Q: The target is a bacterial PIN domain-containing protein.

Target sequence: MRVVFDTNIYVSAFGIPGGRAEEAYLGALRGRFELFTSVPILTETATVLQSKFDWAEEKTRELVQAISRVAIVVRTTSRLRVVEDEPDNRILECAVHAHADFIVTGDRHLLILGNYKGVQLIRLTDFLELLAGTE

Starting minibinder: QKRKLSREERERIFEDARELFREFYRQGKDLEEAKEVLLRRYKDILEKVDAPSKNFIPSIAEYFIIRSQ

Predicted complex (target, then binder):
């Protein structure tokens, strides 16, 4: 099962311990599914943690290295313009290049798409229920 | 070859790591040392497993170190 996380999944996983986003990240770490990401997603994650959570640059660098050990970093070569929000377009690009089965997101604009080029957009809670059923 | 870590092995190692990092944190010890303890403790297992499985302990350690900051 090939999965891409929205930027906010990473932000919540590392910013809010004990939550559902942490559970999803630990699922990838434990090998329950294959996690894919990209430089744009990692850059956005770092930017949000620094600007909104006041993380030091060194700490965000360590996070990027940690995520890169857990996830497969794909190189995205096309610049999709599916939605107005450019970070959301970077999520869609990553998923298409990775041949992902799912994008896990809380963004209603992505969720309204439902499916994009065979990639399903699902809520974090629904993804965790899916994982629990695949044991 | 090289085998995967079993589900039971991953769960056991994860719980061992969680307890070790909790103990080092409570004692004010360097968490990088907890990482080294885990790598030594499971060295023989890690030598026998496939490449994805070799990343398991480093990934656990990095997660707990980052979360503690």
């Amino acid at each position: 099962m090939r999965v891409v996380f929205d930027t906010n999944i990473y932000v919540s996983a590392f910013g809010i311990p004990g939550g559902r986003a942490e559970e999803a990240y630990l699922g990838a770490l434990r090998g329950r599914f294959e996690l894919f990401t990209s430089v744009p997603i990692l850059t956005e994650t770092a930017t949000v943690l620094q600007s909104k959570f006041d993380w030091a640059e060194e700490k965000t660098r360590e996070l990027v290295q940690a995520i890169s050990r857990v996830a497969i970093v794909v190189r995205t070569t096309s610049r999709l313009r599916v939605v107005e929000d450019e970070p959301d377009n970077r999520i869609l690009e990553c998923a298409v290049h990775a041949h992902a089965d799912f994008i896990v997101t809380g963004d209603r604009h992505l969720l309204i798409l439902g499916n994009y080029k065979g990639v399903q957009l699902i809520r974090l809670t629904d993804f965790l229920e899916l994982l629990a059923g695949t044991e | 070859q090289k085998r995967k870590l079993s589900r039971e092995e991953r769960e056991r190692i994860f719980e061992d790591a969680r307890e070790l990092f909790r103990e080092f944190y409570r004692q004010g010890k360097d968490l990088e040392e907890a990482k080294e303890v885990l790598l030594r403790r499971y060295k023989d297992i890690l030598e026998k497993v496939d490449a994805p499985s070799k990343n398991f302990i480093p990934s656990i350690a990095e997660y707990f170190i980052i979360r503690s900051q």

A: All structures and binding outcomes here are computed predictions, not assay measurements.

Q: Call the best design so far the template. If it acquires E11K/Y63K, which direction does binding move?

A: Sharply downward, most likely. In the template, binder E11 on helix 1 forms a salt bridge with target R30. Binder Y63 on helix 3 lies against target F14, E22, Y25, L26 and L29, and hydrogen-bonds to E22. The mutant cannot be placed reliably on the target, so its contacts are unknown. Plausibly one lysine repels R30 while the other brings charge into a largely hydrophobic patch. The template stays.

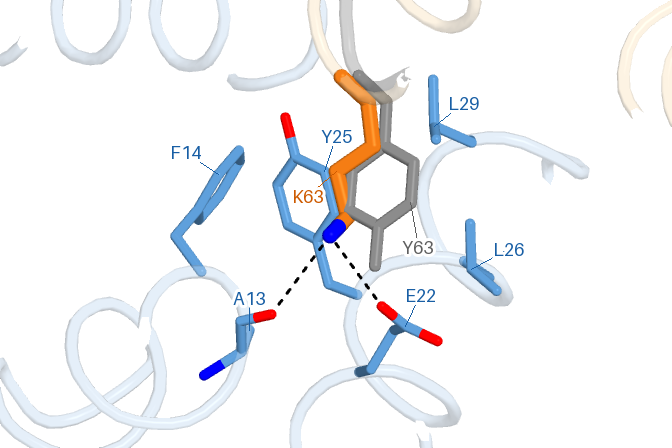
Y63K, with the old side chain in gray, the new one in orange, and target residues including F14, E22, Y25 and L26 in blue. Only one of the repeated predictions is pictured each time, with dashes for its possible hydrogen bonds; the text counts only contacts that most of the models share.

Q: What does E11V do to the strength of the complex?

A: It is predicted to weaken it, so valine is not kept. Short and uncharged, V11 only grazes target R30, and the missing salt bridge is the likely cost. On helix 3, binder P58 also loses target R69 and binder I66 loses target L63, although Y63 gains a hydrogen bond to the backbone of target A13.

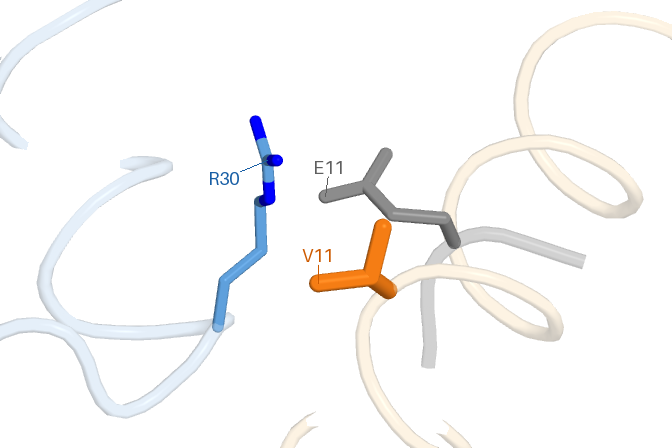
E11V beside target R30.

Q: What's the expected effect of E11W/F56N on binding?

A: Negative, and strongly so. Tryptophan cannot replace the charge that binder E11 offers target R30, and polar asparagine is a poor substitute for the F56 ring, which rests on target L29 from helix 3. No trustworthy bound arrangement emerges, so either loss or both could be responsible. Neither mutation carries forward.

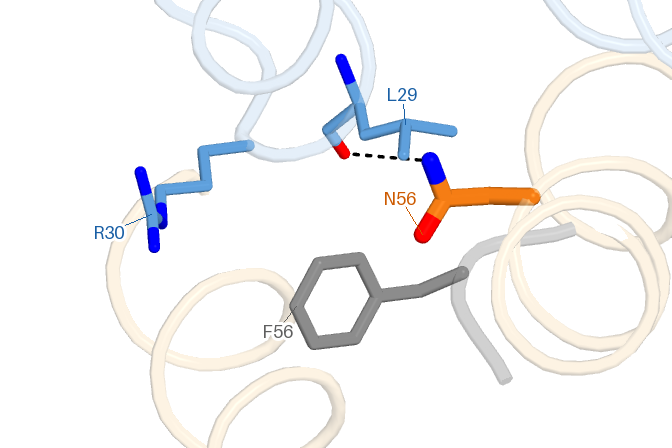
F56N with target L29 and R30.

Q: So if I introduce I66K/R67I, does binding go down?

A: Yes, predicted binding drops steeply, and the template is unchanged. Near the end of helix 3, binder I66 nestles among target F14, W55, E62 and L63, while binder R67 touches target P17 and pairs with the charge of target E22. The mutant's placement is uncertain, but the exchange seems to mismatch both sites, putting a charge among mostly oily groups and an oily group beside an acid.

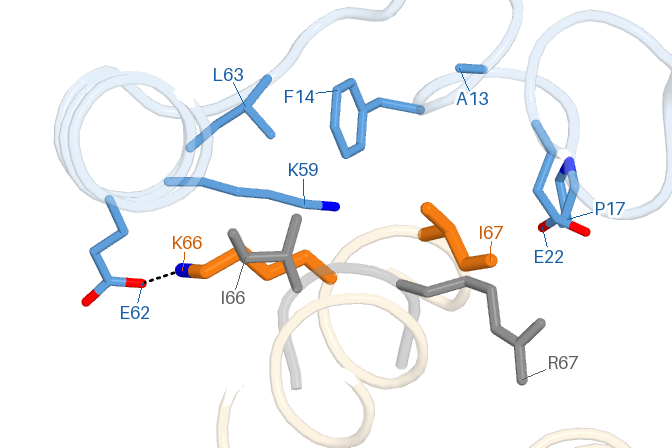
I66K/R67I with target residues including F14, P17, E22, E62 and L63.

Q: What is the expected outcome of F14D/I60F relative to the template?

A: Likely impaired, so the pair is dropped. Binder F14 on helix 1 covers target L26 and R30. Aspartate gives up that packing for a salt bridge to R30, while binder E11 loses its own, so hydrophobic contact is apparently spent just to relocate a charge pair. Binder P58 and E62 also stop packing against target R69. Position 60 on helix 3 only skims the target with either side chain.

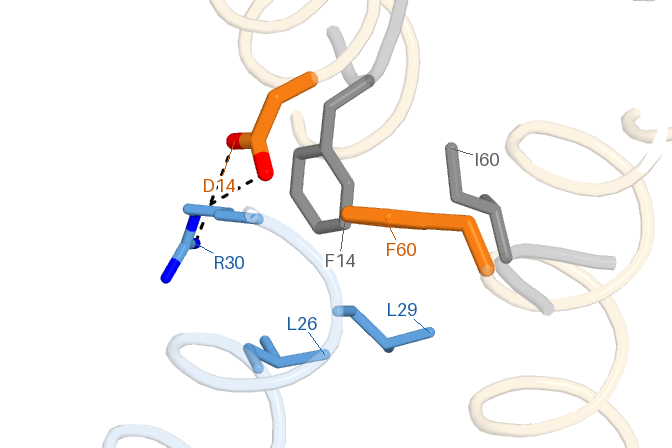
F14D/I60F with target L26, L29 and R30.

Q: Should F56W/Y63N be avoided?

A: Yes, modelled binding falls a long way, and the template stands. The mutations enlarge the binder ring on target L29 and remove the one on the patch around target F14, Y25 and L26. Asparagine is probably too small and polar for that patch, but with no dependable structure for the mutant, crowding by tryptophan cannot be excluded.

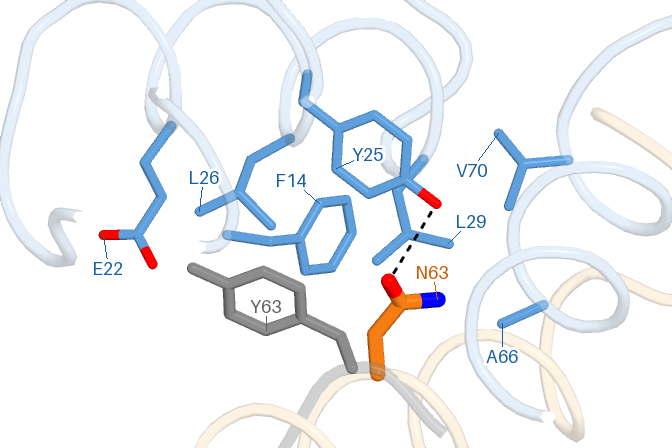
Y63N with target residues including F14, E22, Y25, L26 and L29.

Q: Suppose the template acquires E11Y. Which way does binding move?

A: Downward, most likely, so E11 remains. Tyrosine makes only glancing contact with target R30, and binder P58 again loses target R69. A small neutral residue and a large one both fall short, which suggests that the negative charge is what matters here.

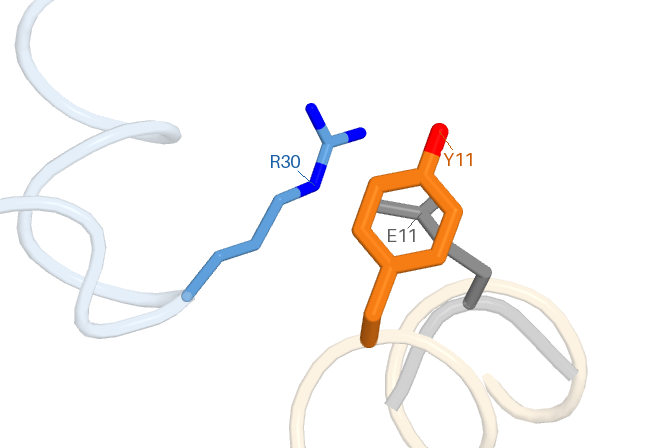
E11Y beside target R30.

Q: What does N55Q do to the strength of the complex?

A: It strengthens it in the prediction, and N55Q joins the template. Binder N55 on helix 3 simply leans on target R69, whereas glutamine hydrogen-bonds to it, probably thanks to the reach of its extra methylene. Binder R10 and Y63 also gain hydrogen bonds to the target backbone at L29 and A13 respectively, and binder I60 settles onto L29. Together these appear to outweigh the lost contacts of binder P58 with target R69 and binder I66 with target L63.

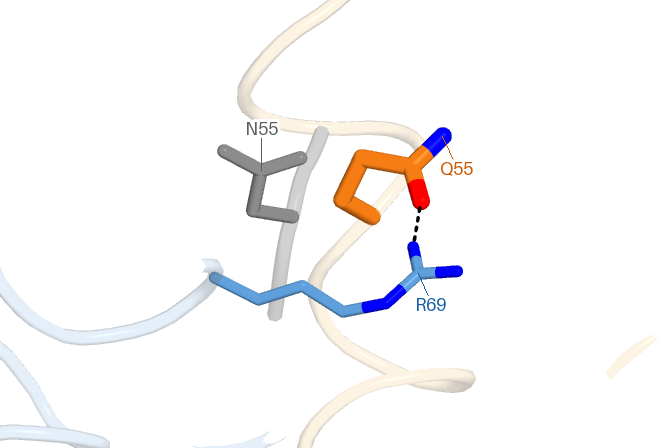
N55Q beside target R69.

Q: What's the predicted effect of F56M/P58D?

A: Negative, by a wide margin. Flexible methionine hardly reaches target L29, where the binder's F56 ring sits. Binder P58 brushes target R69, but aspartate makes no lasting contact despite its complementary charge. A new salt bridge from binder E15 to target R30 does not rescue the design. Lost ring packing or a changed helix 3 backbone could explain the drop, and both mutations are discarded.

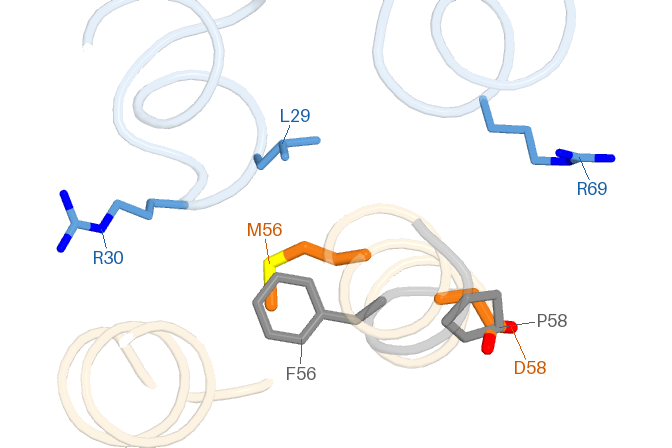
F56M/P58D with target L29, R30 and R69.

Q: If I introduce R10Y/E11D, does binding go down?

A: Yes, it is expected to drop, so the template stays. Binder D11 keeps the salt bridge to target R30. Binder R10 on helix 1, however, hydrogen-bonds to the backbone of target L29 and R30, whereas tyrosine merely rests against R30. Binder I60 also loses its hold on L29. That points toward position 10, although this step does not separate the mutations.

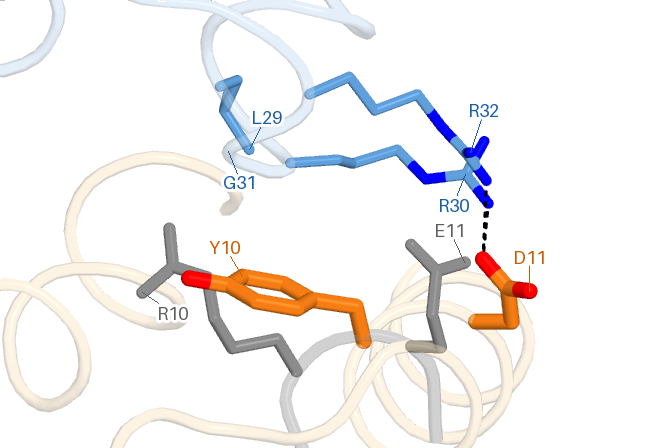
R10Y/E11D with target L29, R30, G31 and R32.

Q: How is R10K expected to compare with the template?

A: Likely comparable, and it is not adopted. Lysine loses the backbone hydrogen bonds and only just meets target R30, and a salt bridge from binder R7 to target E135 disappears too. Those bonds therefore seem dispensable, and their loss alone is unlikely to explain the previous step.

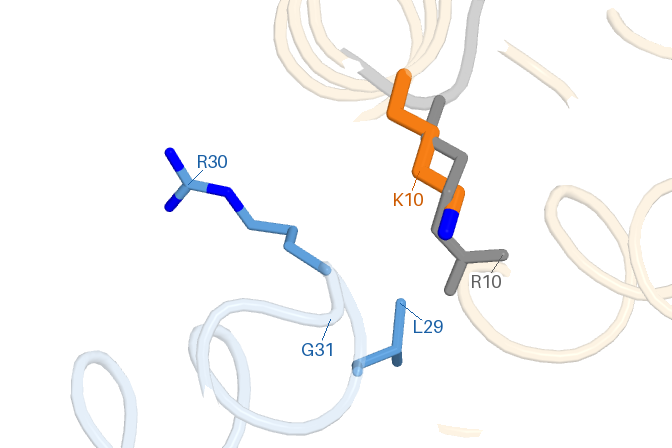
R10K with target L29, R30 and G31.

Q: Should R10Q/Y63L be avoided?

A: Not necessarily; it is predicted to be neutral, which leaves the template as it is. Binder Q10 keeps a hydrogen bond to the backbone of target R30. Binder L63 retains packing against target F14 but gives up tyrosine's wider contacts and hydrogen bonds. Target R30 loses its contacts with binder E11 and F14 but gains binder F56, and binder I66 and R67 find target K59 and A13 respectively. A sizeable hydrophobic residue at 63 may suffice when its neighbours adjust.

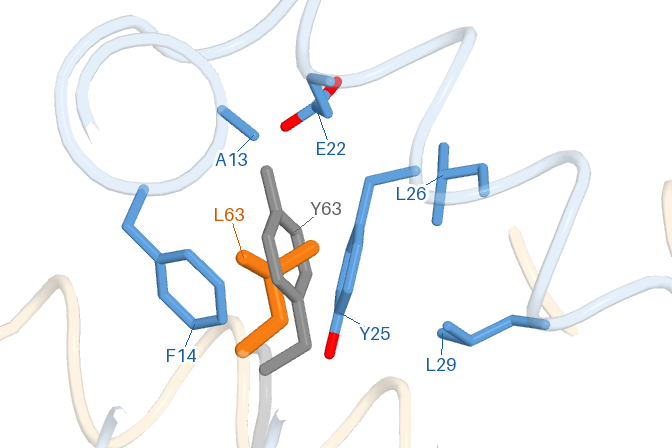
Y63L with target residues including F14, E22, Y25 and L26.

Q: If the template takes on Q55R/I60L, where does binding go?

A: Far downward, most likely, so neither is retained. Binder L60 still sits against target L29, but R55 only lies alongside target R69, without glutamine's hydrogen bond. Bringing positive charges together is a plausible penalty. Binder R10 also loses its bonds to the target backbone, and leucine's different shape may contribute.

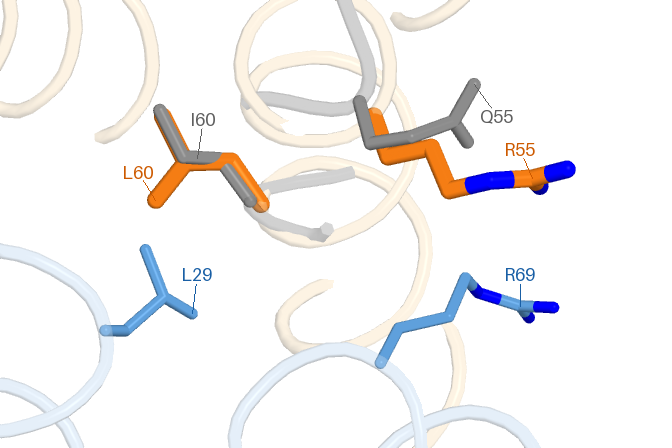
Q55R/I60L with target L29 and R69.

Q: What does Y63A do to the strength of the complex?

A: It greatly weakens the modelled complex and is rejected. Alanine scarcely reaches target F14, Y25, L26 and L29, and cannot form tyrosine's hydrogen bonds to target A13 and E22. Other contacts shift, with binder F14 gaining target L29, but they do not compensate. This single mutation isolates binder position 63 and suggests that it needs enough bulk to fill the patch.

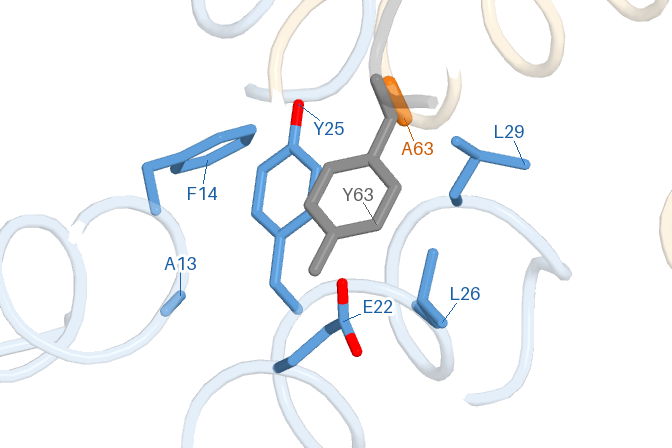
Y63A with target A13, F14, E22, Y25, L26 and L29.

Q: What's the computed effect of S59P/I66A?

A: Negative, heavily so. Binder A66 has no stable contact where isoleucine meets target F14, W55 and E62. Position 59 stays at the fringe of target L29, R69 and V70, but proline may distort helix 3, and binder F56 does lose L29. Either an emptied pocket or a strained helix could account for the result. The template holds.

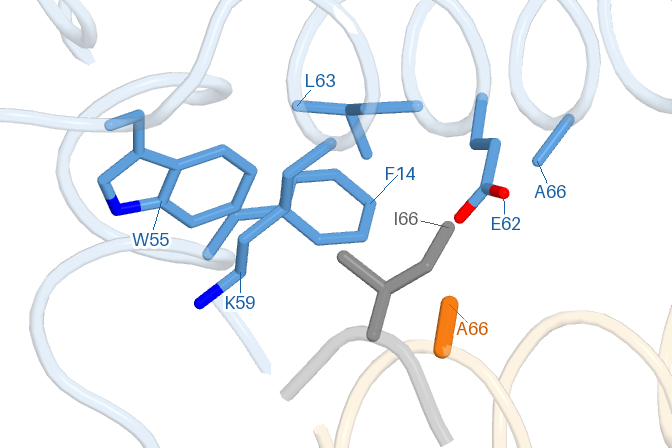
I66A with target residues including F14, W55, E62 and L63.

Q: So if I introduce F24Y/Y63F, does binding go down?

A: No, predicted binding goes up, and both mutations enter the template. Binder F63 keeps the ring against target F14, E22, Y25 and L26 without tyrosine's hydrogen bonds, and binder R67 gains contact with target F14. The hydroxyl thus looks unnecessary, perhaps because burying it costs as much as its bonds return. Position 24 on helix 1 has no persistent target contact before or after, but an indirect contribution remains possible.

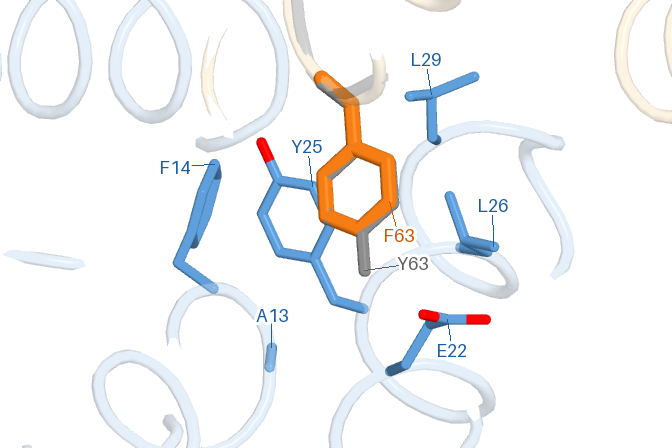
Y63F with target residues including F14, E22, Y25 and L26.

Q: What is the expected outcome of F56H/S59G relative to the template?

A: Likely improved, and both are kept. Binder H56 preserves ring packing on target L29 and adds a hydrogen bond to its backbone. Binder G59, like serine, makes only faint contact, now near target A66, R69 and V70; its small size may let the helix sit closer. Binder R10, E11 and F14 gain packing against target G31, R30 and L29 respectively, while binder R67 loses target F14 and binder Q69 loses a hydrogen bond to target K59. Neither mutation can be credited alone.

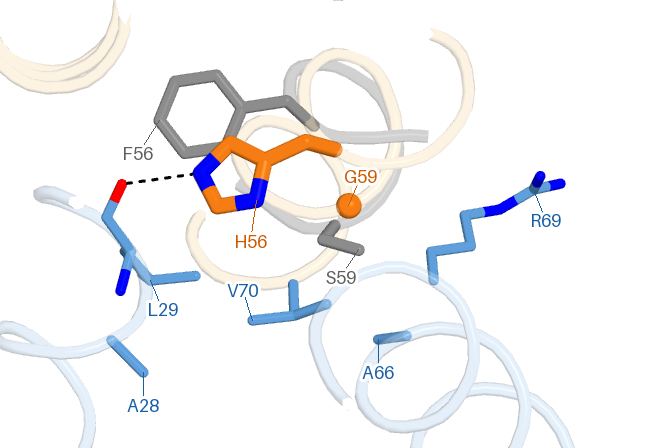
F56H/S59G, with the old binder overlaid on the new pose, beside target A28, L29, A66, R69 and V70.

Q: Which design comes out best overall?

A: The one carrying F24Y/N55Q/F56H/S59G/Y63F. It is predicted to bind far better than the start, with a confidently modelled interface.

Final sequence: QKRKLSREERERIFEDARELFREYYRQGKDLEEAKEVLLRRYKDILEKVDAPSKQHIPGIAEFFIIRSQ

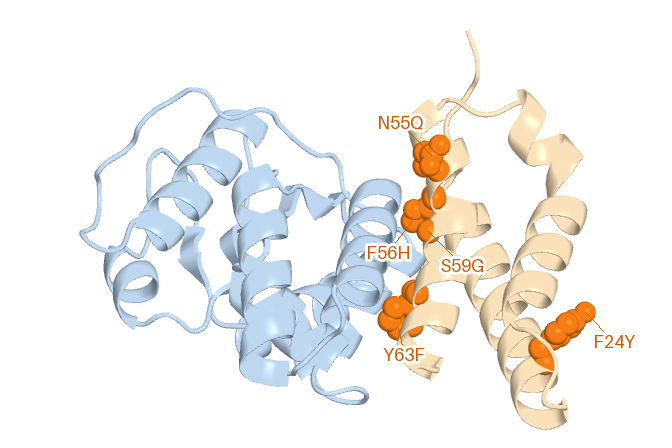
The whole final complex, with the target in pale blue, the binder in pale orange and side chains that differ from the start as orange spheres.

Q: What does this target want from a binder?

A: The predictions favor hydrophobic anchors on helix 3. Binder position 63 needs bulk against target F14, Y25, L26 and L29: phenylalanine appears in the best design, and leucine is tolerated alongside R10Q. Isoleucine at 66 suits the pocket at target F14, W55 and L63, and a modest ring at 56 suits target L29, with histidine also bonding to its backbone. The evidence for 56 and 66 comes only from paired mutations.

Around these anchors, the predictions favor partners for the target's charges: an acid at binder 11 for R30, glutamine at 55 for R69, and arginine at 67 for E22. Binder F14 seems worth keeping, while position 10 is more forgiving. They disfavor small or charged residues at 63 and 66, neutral replacements at 11 and, judging from paired mutations, positive charge at 11 or 55 and proline at 59.